# Substitutions in a minibinder for ribosomal RNA large subunit methyltransferase H

The target, ribosomal RNA large subunit methyltransferase H: MKINIYAILKPTADNFDQIIKEFIKMSSKYAKVEVHYIFNKNIAKAQTIGEKESQLAYSQTYEPLLKGYNIALDVLGKRVDTYAFSSLIDNKNEVNFFIGGAYGFQREFLNKCDSVISLSDLTMAHKVANVVLTEQIFRSLCIQNNHPYHK

The starting binder, 90 residues long: GSSSSSSSEKNKLMIDEFIKFLKEEKAEGVPDMEMIGNIVLFLLYLMKNGANLDFSEEEKKEVAEILKDRPKVLKFYESLIEEFRKQLKK

This is the structural model for those sequences.
Amino acid sequence: MKINIYAILKPTADNFDQIIKEFIKMSSKYAKVEVHYIFNKNIAKAQTIGEKESQLAYSQTYEPLLKGYNIALDVLGKRVDTYAFSSLIDNKNEVNFFIGGAYGFQREFLNKCDSVISLSDLTMAHKVANVVLTEQIFRSLCIQNNHPYHK
Amino acid sequence: GSSSSSSSEKNKLMIDEFIKFLKEEKAEGVPDMEMIGNIVLFLLYLMKNGANLDFSEEEKKEVAEILKDRPKVLKFYESLIEEFRKQLKK
């Protein structure tokens, strides 16, 4: 099983990245998890203009990456608990998660995804969302493989 | 005189609850990576209920003492508070 996480974010080496890497390493017995940070000139420019331009830039970046089972993380998405999250990724060969930029997603992009979910009722900083996401991926793999991490 | 706002008193009460939560996690021997996940969820819950996460110097010292043998968790907590407070100022 392969899991890709795409985030509109400048790559930085910080404490969140270390924690994310640890969850990825802990998951590696069960799934290959990769995080892809994307921040290009088009995104940077669009974010100085406004919300609609930013959302379009995110869609243009993400649409060519749609493959396998595609899940967008959005605050207006379906709130899922740990077991619902685990079921969502179960029995998939390839799962792609998309974390939007600061301005969120176009509705048109969300309609192309297989699922649109929320991990919290509140908007999170994107690195925090990635910490939560990588933890939930590891927890789901533990549930599926009877590892005692999940109580 | 000038009275403190009820939101300042609620914030202090919520921070006290977070500190109690950390003491319980420490006493139960919760592993670092599980504690990190729990901290994120607890702080998100507090922010939903109106906390601004403005820790006093005494409260910061108390968290540091609780987490002194867990430098990974302590560093993560400090970074997380900084990020959440930036978000709240928007």

The site on the target includes helical residues from N15 to M26 and from V128 to E135, the loop from S120 to A125, and Y149. The binder faces it with helices 2 and 4. All structures and outcomes here come from computation, with nothing measured at the bench. Each mutant is built on and compared with the reference, the best design up to that point.

## M33A + K72V

Binder M33 rests against target I19, E22, F23 and M26, while binder K72 touches I19 and forms a salt bridge with E22. What does M33A + K72V do?

It is expected to hurt, and the model cannot place this mutant with confidence. Both side chains shrink and a charge pair disappears, so either substitution could be responsible. The starting design remains the reference.

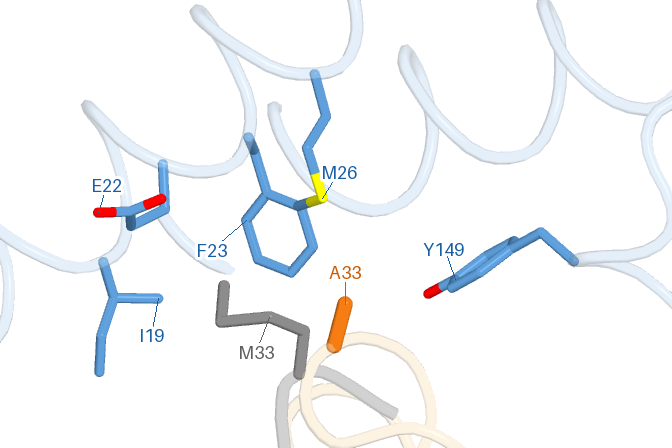
M33A beside target I19, E22, F23, M26 and Y149, with the old side chain gray, the new one orange and target residues blue. Throughout, dashed lines are the polar contacts of just the one model drawn; the text follows the consensus of the predictions, so the two can differ.

## K75I

Binder K75, on helix 4, lies against target N15. How does K75I compare?

It is predicted to be tolerated, with no real gain, so it is not kept. Isoleucine still touches N15, suggesting that this contact needs no positive charge. Elsewhere, gains and losses may cancel: binder M47 reaches target L122, for example, while binder K48 loses its salt bridge to target D121.

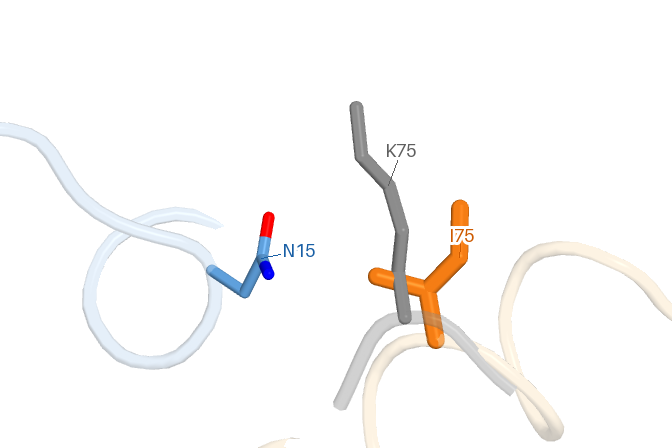
K75I beside target N15.

## M33L

What happens with M33L alone, at the methionine that contacts target I19, E22, F23 and M26?

The mutant comes out behind in the prediction and has no reliable placement. Leucine is also hydrophobic, but shorter and branched. Methionine's flexible reach probably suits this broad patch better.

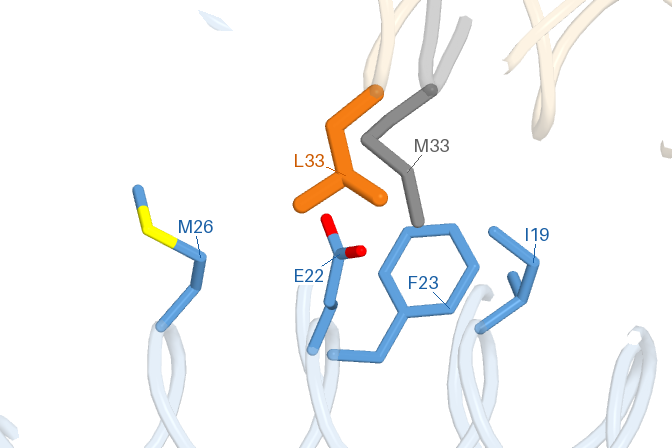
M33L with target I19, E22, F23 and M26.

## E34Q + L44F

On helix 2, binder E34 leans on target Y149 and binder L44 on target M124. What comes of E34Q + L44F?

The pair is predicted to be advantageous and becomes the reference. Q34 stays against Y149 and adds a hydrogen bond to its backbone, while the larger F44 reaches target V132 as well as M124. Glutamine can donate a hydrogen bond where glutamate cannot, which may matter, but this mutant cannot apportion the credit. The gain comes despite binder K48 losing its salt bridge to target D121.

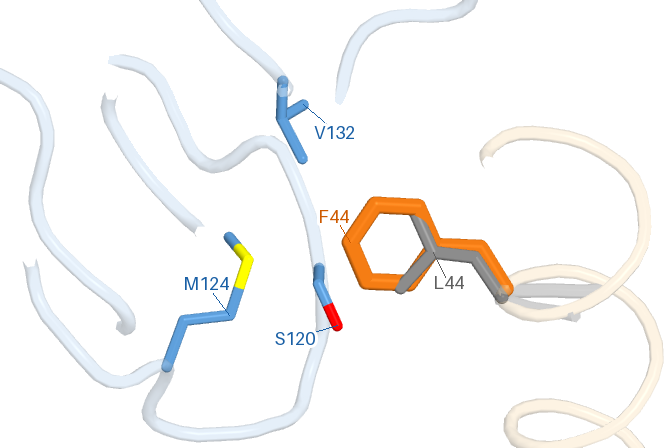
L44F near target S120, M124 and V132, with the old binder laid onto the new pose.

## M33N + K75Q

Binder M33 covers the patch around target F23, and binder K75 touches target N15. How does M33N + K75Q fare?

It is far inferior by the score, and no dependable complex emerges. A short, polar asparagine seems a poor partner for a largely hydrophobic patch. Since position 75 has accepted isoleucine, M33N is the likelier cause, though K75Q may contribute.

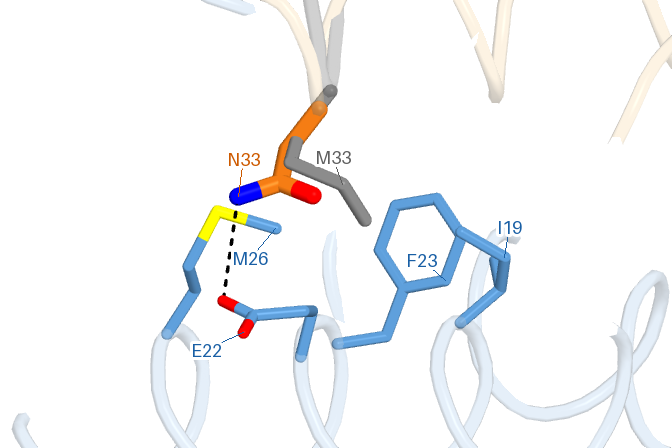
M33N against target I19, E22, F23 and M26.

## F76W

Binder F76, on helix 4, nestles among target F16, I19 and V131. What is the effect of F76W?

It is predicted to be severely damaging. The binder shifts, and tryptophan meets I19 and target E22, having left F16 and V131. Binder M33 and I36 also lose contact with I19. The larger ring system apparently does not fit the space that phenylalanine fills.

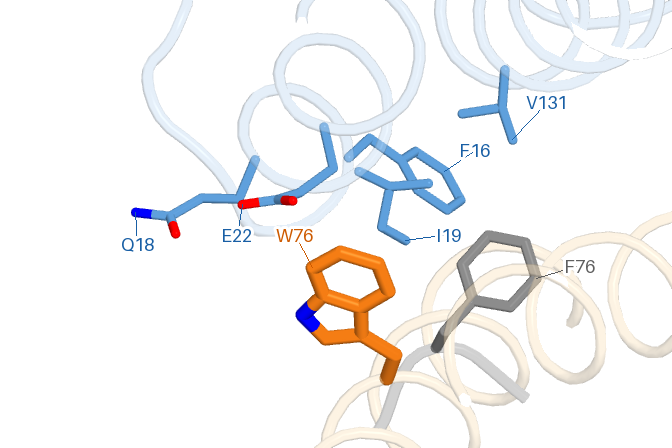
F76W with target F16, Q18, I19, E22 and V131.

## K72E + Q87M

In the reference, binder K72 touches target I19 and pairs with target E22, and binder Q87 sits against target M124. Where does K72E + Q87M land?

It falls far behind in the prediction, with its position on the target uncertain. Glutamate at 72 would put a negative charge beside E22, plausibly turning attraction into repulsion. The share due to Q87M is unknown.

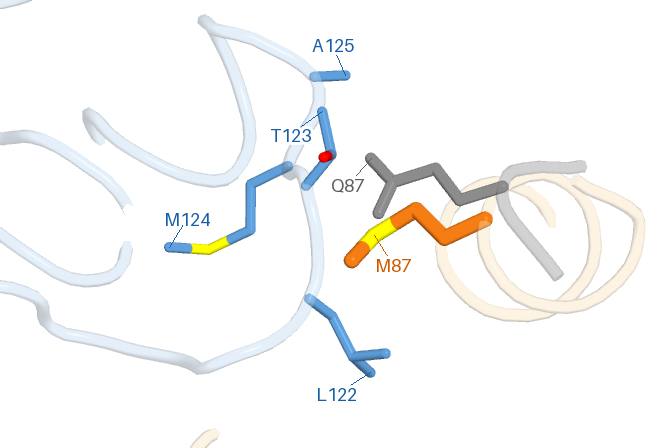
Q87M near target L122, T123, M124 and A125.

## Q34D + K75L

Binder Q34 lies on target Y149 and hydrogen-bonds to its backbone, while binder K75 contacts target N15. What follows from Q34D + K75L?

The pair is expected to hurt badly, and the model settles on no convincing arrangement. Aspartate is shorter than glutamine and lacks its hydrogen-bond donor, which could weaken the predicted hold on Y149. Leucine at 75 is not tested alone, so it may share the blame.

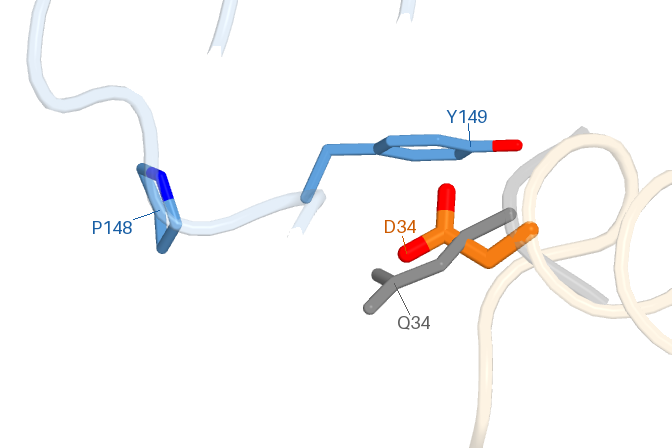
Q34D beside target P148 and Y149.

## M33L + F44Q

Binder M33 spans target I19, E22, F23 and M26, and binder F44 covers target M124 and V132. What about M33L + F44Q?

This mutant is inferior by the score. L33 keeps E22 and F23 but loses I19 and M26, consistent with a shorter reach. Q44 only grazes target L119, S120, M124 and V132. Both positions seem to give up hydrophobic packing, although M33L, unfavorable by itself earlier, might account for the decline.

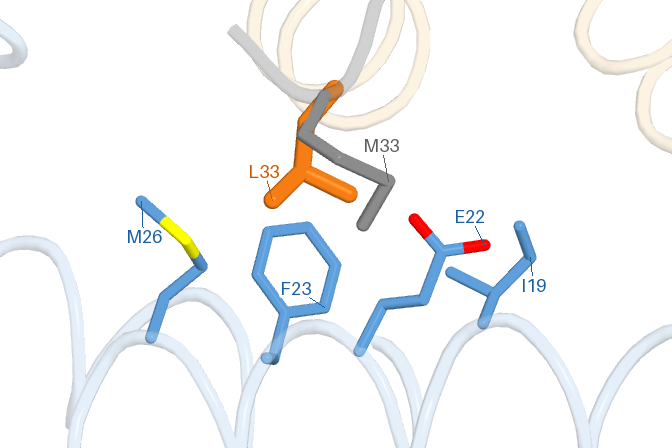
M33L among target I19, E22, F23 and M26.

## L41H

Binder L41, on helix 2, makes only glancing contact with target Q136 and R139. How does L41H turn out?

It is expected to help and becomes the reference, joining E34Q + L44F. Histidine hydrogen-bonds to target E135 and Q136, and binder E83 gains contact with target A125. This part of the site is polar, so a side chain that can donate and accept hydrogen bonds likely suits it better than leucine.

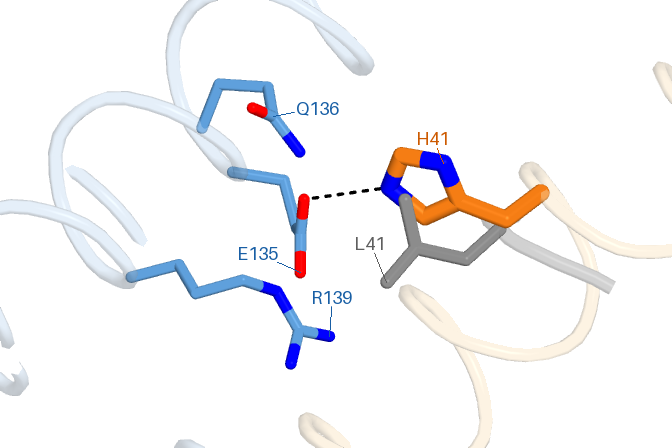
L41H with target E135, Q136 and R139.

## Q34I + F76M

Binder Q34 contacts target Y149 and bonds to its backbone, and binder F76 meets target F16, I19 and V131. What does Q34I + F76M bring?

The prediction puts it far behind. I34 still touches Y149, but its side chain cannot hydrogen-bond, and M76 retains only I19. New contacts, such as binder V40 with target V131, evidently do not compensate. Together with F76W, this suggests that phenylalanine's shape matters, though Q34I may add to the loss.

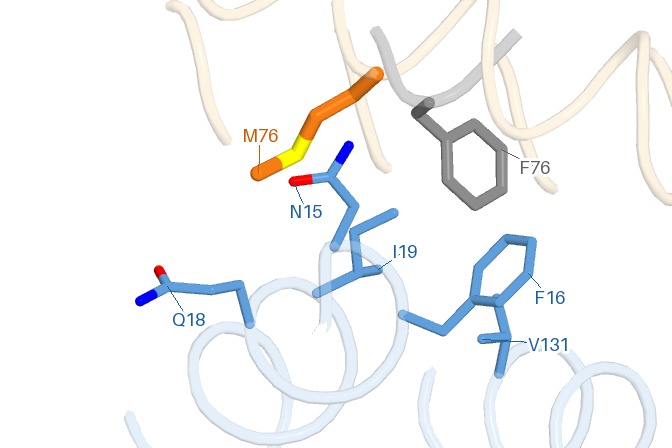
F76M near target N15, F16, Q18, I19 and V131.

## G37A + F44L

On helix 2, binder G37 just brushes target F23, E135 and Y149, while binder F44 now rests on target S120, M124 and V132. What is the result of G37A + F44L, which restores the original leucine?

It comes out ahead in the prediction and becomes the reference. A37 sits against E135, and L44 keeps only M124. Binder Q87 regains a hydrogen bond to the backbone of target T123, while binder H41 loses its bond to target Q136. Alanine may fill a small gap and steady the helix, though the two substitutions are not separated. Phenylalanine at 44 is dispensable in this setting.

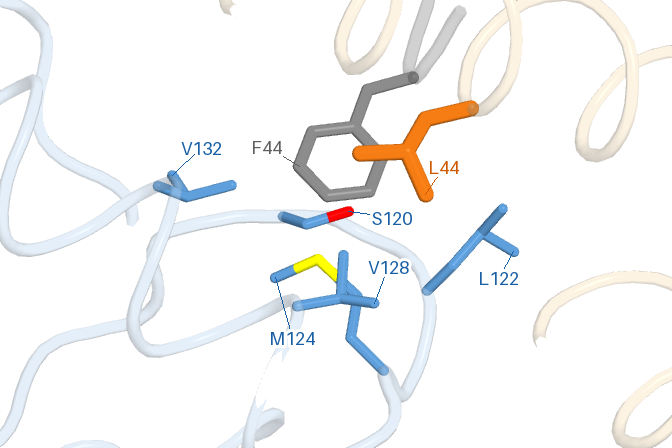
F44L with target S120, L122, M124, V128 and V132.

## N38D

Binder N38, on helix 2, has no lasting contact with the target in this reference. What does N38D do?

It is predicted to be tolerated, leaving the reference unchanged. Aspartate finds no steady partner either, which probably explains why the added charge matters little.

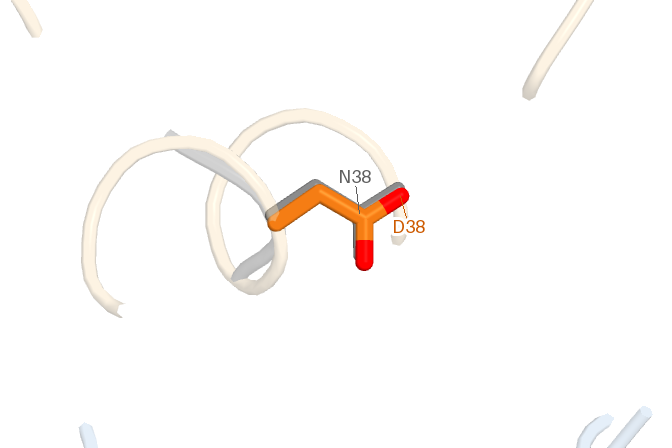
N38D, with no target residue close enough to draw.

## E28K + N38D

Neither binder E28, on helix 1, nor binder N38 holds a steady target contact. How does E28K + N38D compare?

It is about level by the score and is not carried forward. Neither new side chain engages the target consistently, so charge at these positions appears to have little influence.

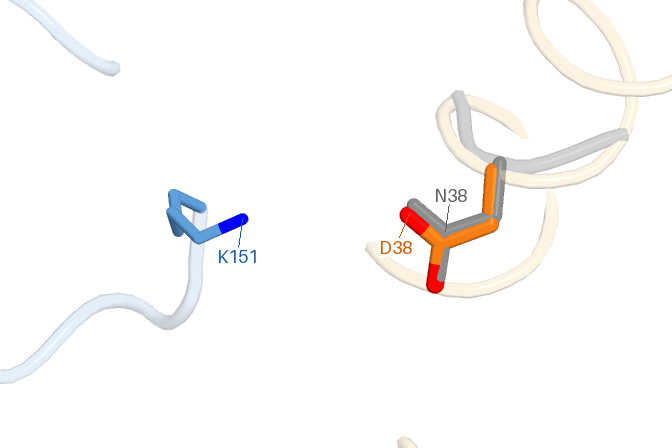
N38D with target K151.

## S79L

Binder S79, on helix 4, hydrogen-bonds to target N15 and touches target F16. What happens with S79L?

It is predicted to be damaging and is dropped. Leucine lies against N15, but both the hydrogen bond and the F16 contact are gone. A small hydroxyl-bearing side chain seems better matched to this spot than hydrophobic bulk.

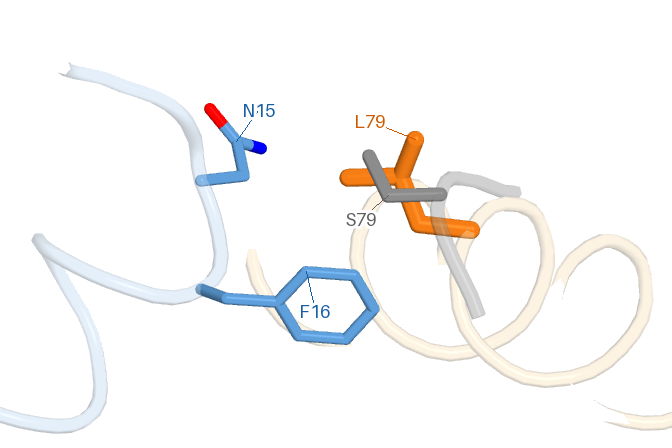
S79L beside target N15 and F16.

## The resulting design

The best design carries E34Q + G37A + L41H, with leucine back at 44. It is far superior to the start by the score, and its interface is modelled with confidence.

Its sequence: GSSSSSSSEKNKLMIDEFIKFLKEEKAEGVPDMQMIANIVHFLLYLMKNGANLDFSEEEKKEVAEILKDRPKVLKFYESLIEEFRKQLKK

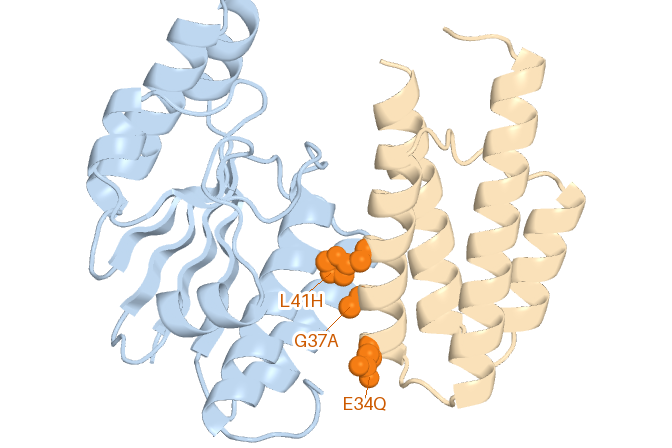
The whole final complex, with the target pale blue, the binder pale orange and side chains that differ from the start as orange spheres.

## What does this target want from a binder?

The predictions favor closely fitted hydrophobic side chains over target F16, I19, F23, M26 and V131, especially methionine at binder position 33 and phenylalanine at 76. Every mutant replacing either falls behind. Binder I36, L80 and F84 extend this packing, though they are not varied. Against target M124, both leucine and phenylalanine at 44 appear in improved designs.

Around that core, the predictions favor glutamine at binder position 34 beside target Y149, alanine at 37 against target E135, and histidine at 41. The evidence for 34 and 37 comes from paired substitutions, and the hydrogen bonds first seen for Q34 and H41 are not evident in the final model. Binder S79 is best kept for its hydrogen bond to target N15, and binder K72 probably for its salt bridge to target E22.

The predictions argue against shorter side chains at binder position 33, tryptophan at 76, leucine at 79 and, less certainly, an acid at 34 or 72. Isoleucine at 75 and the charge changes tried at 28 and 38 make little computed difference.